Q: What is the target?

A: A FAS1 domain-containing protein from Alphaproteobacteria, possibly just one domain of it. The site centers on the stretch from its loop glycine and aspartate, past two neighboring tyrosines and a short helix, into a strand. Its N-terminal region also lies nearby.

Q: Here is the target: MDRRQFIASTAALVAAPLALTAPARAVTGSQTIVELAAATPDLSTLVTAVQAAGLVDTLSAPGNFTVFAPTNRAFAHLPHGVLDSLLADTDALTNVLTYHVSGDYYPAEALVGQHGVIPTVQGGHIRVNGRNGVHLNGNISVTTADVFASNGVVHIIDGVLLPH

And the starting 88-residue minibinder: EPETEVAVLEDGPYQVVIYAIRLKDPNERRLNVRIFKNGKMILGFKVDARRVNGRWEYSEEKLRMMRYPPALERLLREALSEAVKQLQ

The two are predicted to dock like this:
Amino acid sequence: MDRRQFIASTAALVAAPLALTAPARAVTGSQTIVELAAATPDLSTLVTAVQAAGLVDTLSAPGNFTVFAPTNRAFAHLPHGVLDSLLADTDALTNVLTYHVSGDYYPAEALVGQHGVIPTVQGGHIRVNGRNGVHLNGNISVTTADVFASNGVVHIIDGVLLPH
Amino acid sequence: EPETEVAVLEDGPYQVVIYAIRLKDPNERRLNVRIFKNGKMILGFKVDARRVNGRWEYSEEKLRMMRYPPALERLLREALSEAVKQLQ
């Protein structure tokens, strides 16, 4: 058994300049999730929505967030007038946007082959099916995975996730 | 609040590292669980812990949200058990 257990926090603290053993991020990220989204033309509607909801600072905070980012086409597939209504209603917009955000870290490796749920900042769960690609809430697909940021990971999706 | 390392366990390619964060309620803690495979972080999540009848217990809610390979699930449960023993 190759297990090693640090005894008591003092020994672990000494054995760990924990900063030296801190988890490596898969990509050296100098950009936050919001900065990466702003640099990605196909996510410009999402950026506008994040700004309108006042969530820039929240999504710029340190952490290991997971963001499911709808493309501009995904937003365009919303029924006519729905996006405009959300942009005019900050509480509703925040509710939808925070449903796209998890405070937990789910790179693609954690999603492929899975059948489970992801908790969201909004409070509800996203259903995940990773059997053939990664599908969210049944029919929304991850089209580009593992866009790593300094404070998490972004997965680009082809539909807007709506809370139940 | 500063994070305090309360568990580091390894088994095969997996390593589980757990940090504890104090919350305003002294009977509550947040456990930041970070899981590595061959040095790469493959999953992270927060587990609530509560002191009940003088003993720390962790919530199993996050463990029910996803499926884990059996060896990883065993290692994760062992790491969480060790982490709560280290809480003050």

How do they meet?

A: The binder's fourth strand, K40 to K46, runs along target G103 to E109. Binder K62 in the helix pairs with target D104, while M65 to R67 meet target Q114 to P119. All structures and binding outcomes here come from computation, not experiment.

Q: What does K46N do?

A: It scores level with the start, which remains the running best. In the fourth strand, binder K46 hydrogen-bonds to the backbone of target G103 and, through its own backbone, to D104. Asparagine keeps only the second bond as the binder repositions, so the first seems dispensable.

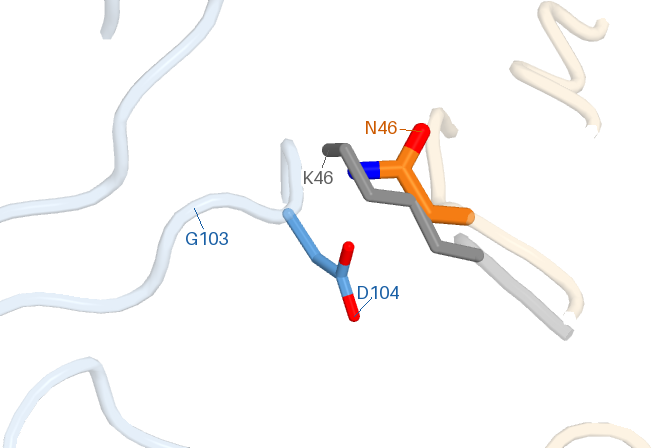
K46N beside target G103 and D104, with the old side chain gray, the new orange and target residues blue. These views use one predicted model apiece and draw its polar contacts as dashes; the description keeps to bonds found in a majority of the models.

Q: And E5M+G44F?

A: Predicted affinity is essentially unchanged, so neither is kept. Binder position 5, in the first strand, gains contact with target L20. F44 retains glycine's backbone bond to target Y105 and leans against N64 and Y105. Binder M41 reaches target A26, but K46 loses G103. Added contact need not mean added affinity.

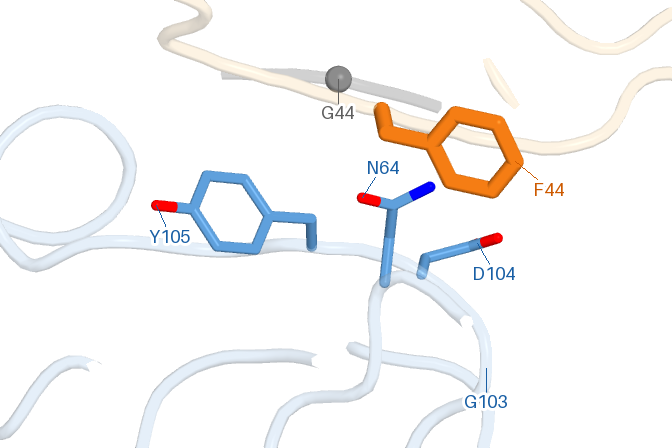
G44F with target N64, G103, D104 and Y105.

Q: What about R67D?

A: It scores above the start and becomes the running best. Both residues at this binder loop position bond to target Q114 through their backbone. The binder settles differently, and the shorter, negative side chain may suit that arrangement, but the contacts do not explain the gain.

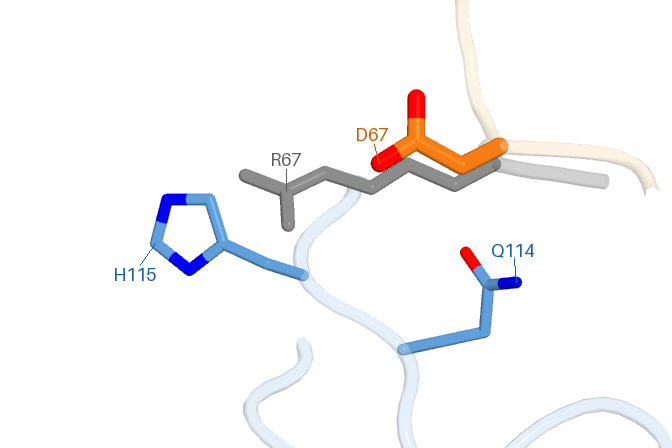
R67D near target Q114 and H115.

Q: How does K62G fare?

A: It is predicted to destabilize the complex severely. Binder K62 forms a salt bridge with target D104 and rests against P119. Glycine does neither, and may also loosen the helix. Binder M65 loses target P119 and M66 loses I118. A new bridge from binder K46 to D104 apparently cannot compensate.

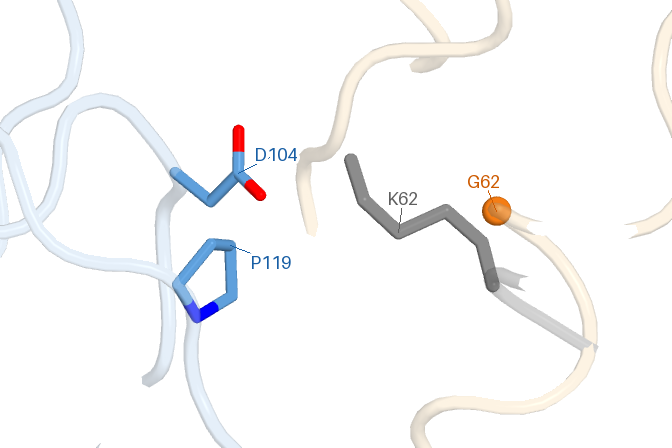
K62G with target D104 and P119.

Q: And I42L?

A: This variant scores below the running best. Both residues lie against target E109, though the binder moves and its M41 picks up target A26. Isoleucine's branching near the backbone may suit the fourth strand better; the contacts alone show no cause.

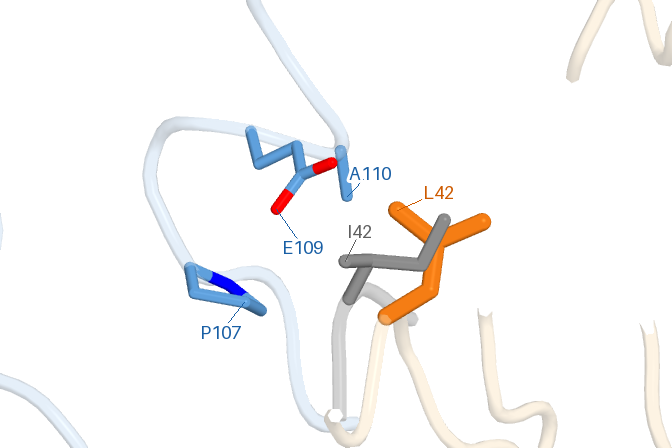
I42L among target P107, E109 and A110.

Q: What happens with E5L+D67K?

A: Predicted affinity is much lower. Binder E5 only grazes target V14, A15 and L18, whereas leucine settles against L13. K67 loses the backbone bond to target Q114. Since aspartate also outscores arginine, positive charge may be unwelcome at 67, but this pair does not isolate it.

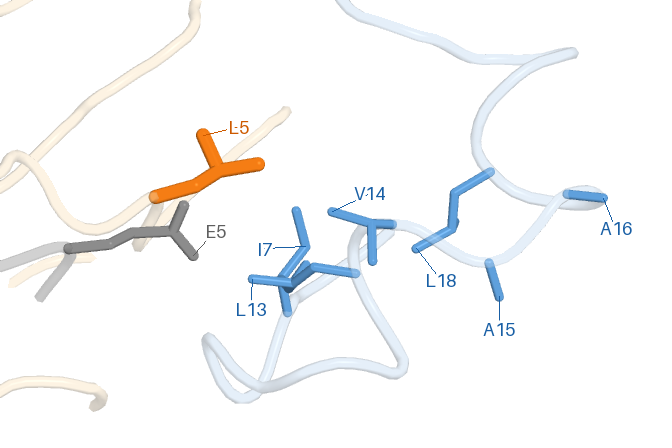
E5L near target I7, L13, V14 and L18.

Q: What of I42H?

A: It scores far below the running best. Histidine keeps contact with target E109 and even adds a hydrogen bond, while the binder shifts. Together with leucine's result, this suggests that isoleucine's shape matters more than a polar partner for E109.

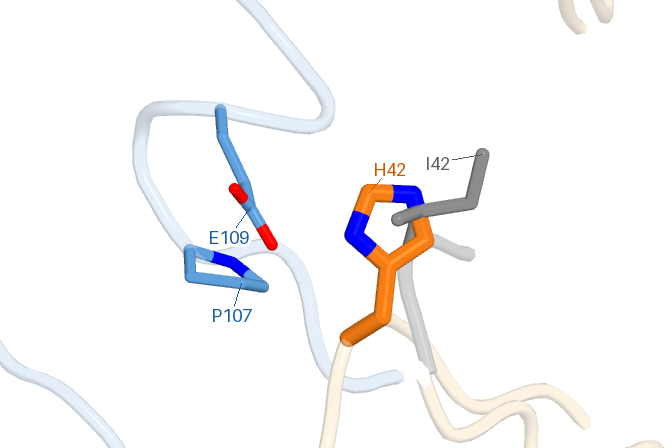
I42H beside target P107 and E109.

Q: And E5L+L43F?

A: The pair is predicted to destabilize the complex greatly. Binder L43 lies against target Y106; phenylalanine meets A110 instead, in an altered pose, and L5 merely brushes target V14. The ring may be too bulky for the middle of the strand, though either change could contribute.

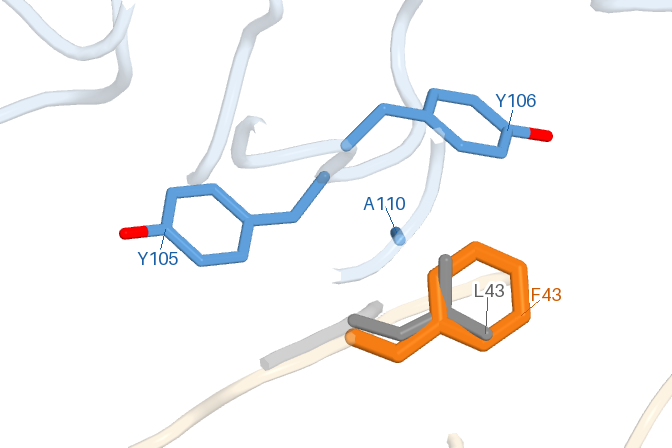
L43F with target Y105, Y106 and A110.

Q: How about Y19E+K62E?

A: Predicted affinity is far lower. Binder position 19, in the second strand, has no lasting target contact either way. E62 loses both target D104 and P119, and would be expected to repel D104. Binder K46 trades its backbone bond to D104 for a salt bridge. Y19E could affect the fold, but K62G shows that losing this lysine is costly by itself.

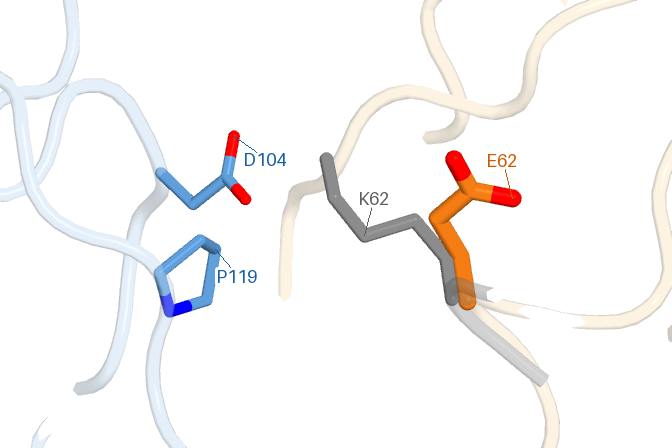
K62E with target D104 and P119.

Q: What does M66S do?

A: It scores far below the running best. In the binder's loop, M66 nestles among target Y106, Q114 and I118. Small, polar serine probably cannot fill that space, but the variant's placement is too uncertain to describe new contacts.

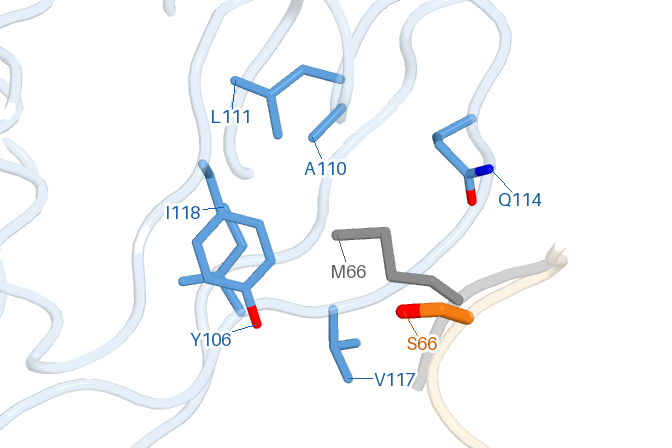
M66S laid onto the earlier design's pose, with target Y106, Q114 and I118.

Q: And V17Y+M66Y?

A: Predicted affinity is again much lower. Binder position 17, in the second strand, gains contact with target P23. Y66 keeps target Y106 and Q114 and hydrogen-bonds to the A110 backbone, but loses I118 as the binder moves. A rigid ring may fit worse than flexible methionine, although V17Y may share responsibility.

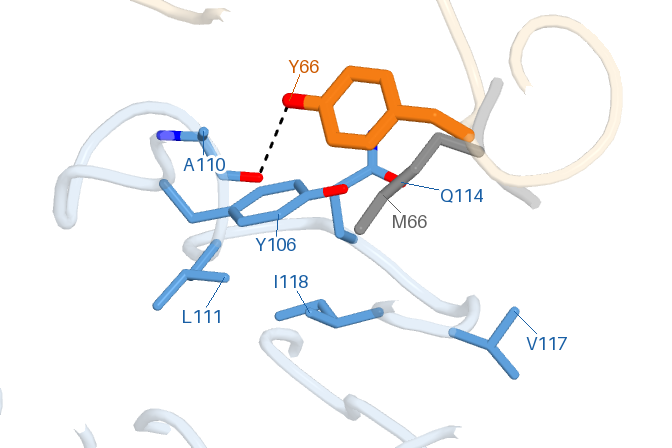
M66Y among target Y106, A110, Q114 and I118.

Q: What about E5L+F45L?

A: This variant is predicted to stabilize the complex and becomes the running best, retaining R67D. Binder L5 meets target L13. In the fourth strand, F45 contacts target D104, while leucine reaches Y106 too. The loop resettles: binder M66 exchanges target Y106 and I118 for G116, and D67 moves its backbone bond from Q114 to H115. The smaller leucine at 45 may allow this fit, but neither change is isolated, and E5L also appears in two much lower-scoring variants.

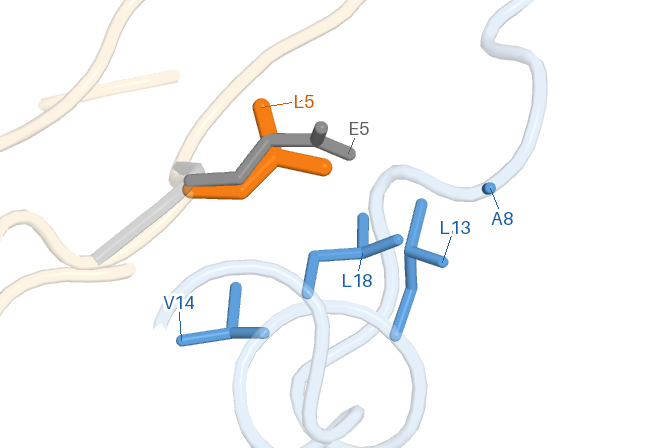
E5L near target A8, L13, V14 and L18, with the old binder laid onto the new pose.

Q: And L5F+R34S?

A: It scores on a par with the running best and is not kept. Binder position 5 loses target L13, and position 34, in the third strand, loses a marginal contact with N64. Neither contact appears essential.

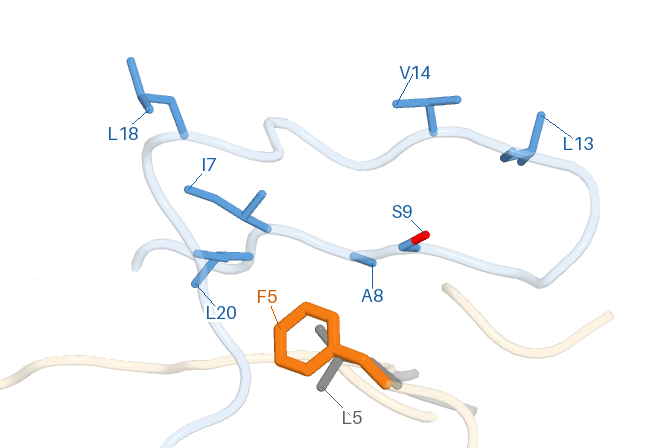
L5F near target S9, L13, V14 and L18.

Q: How does T4Y+V8R fare?

A: Predicted affinity holds steady, and the running best stays. In the first strand, binder position 4 remains away from the target, while position 8 goes from skimming target Q5 to I7 to skimming L20. Binder M66 regains target Y106, which L45 loses; D67 returns to Q114; and binder K37 loses a salt bridge to target E109. These arrangements seem roughly equivalent.

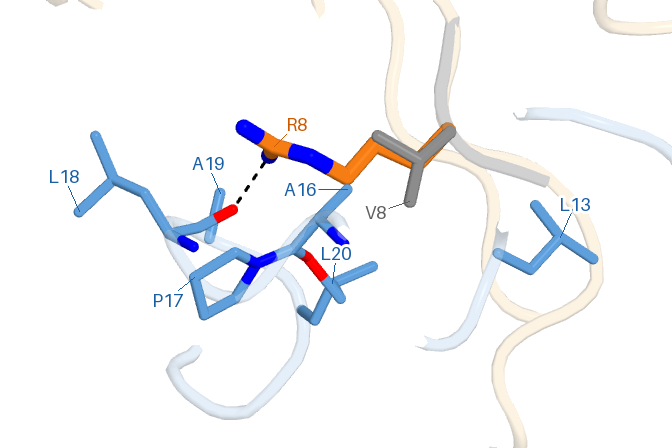
V8R near target L13, L18 and L20, with the old binder laid onto the new pose.

Q: What about L5F+G44H?

A: It scores far below the running best. Binder F5 touches target S9 instead of L13. H44 keeps the backbone bond to target Y105, contacts Y105 and N64, and hydrogen-bonds to N64, while binder M66 regains Y106. These contacts do not explain the drop. L5F is tolerated alongside R34S, which casts suspicion on histidine, but bulk alone is a doubtful cause, given the neutral variant containing G44F.

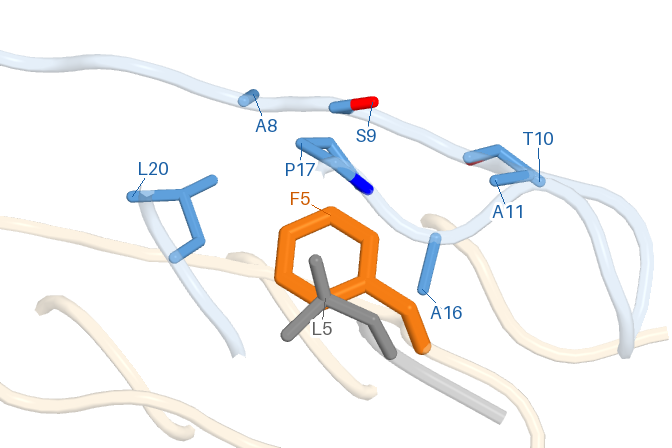
L5F near target A8, S9, T10 and A11.

Q: Which design is best overall?

A: The one carrying E5L+F45L+R67D, which scores far above the start and has a confidently predicted interface: EPETLVAVLEDGPYQVVIYAIRLKDPNERRLNVRIFKNGKMILGLKVDARRVNGRWEYSEEKLRMMDYPPALERLLREALSEAVKQLQ

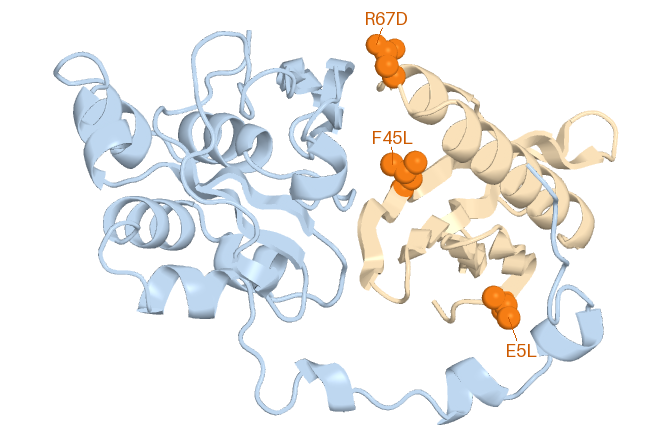
The final complex, with the target pale blue, the binder pale orange and side chains differing from the start as orange spheres.

Q: What does this target want from a binder?

A: The predictions favor backbone pairing in two places: binder G44 and K46 with target Y105 and D104, and binder M65 and D67 with target V117 and H115. Around these, they favor lysine at binder 62 for target D104 and P119, isoleucine at 42 against E109, methionine at 66 beside Q114, and aspartate over arginine at 67. Leucines at 43 and 45 against target Y106 belong to the best design, though neither is tested alone. The binder's first strand and the side chain at 46 look more tolerant.

The predictions argue against removing K62, replacing I42 with leucine or histidine, or shrinking M66 to serine. With less certainty, they disfavor aromatic rings at 43 and 66, histidine at 44 and lysine at 67. Extra side-chain hydrogen bonds bring no predicted gain in these variants, so fit appears to matter more.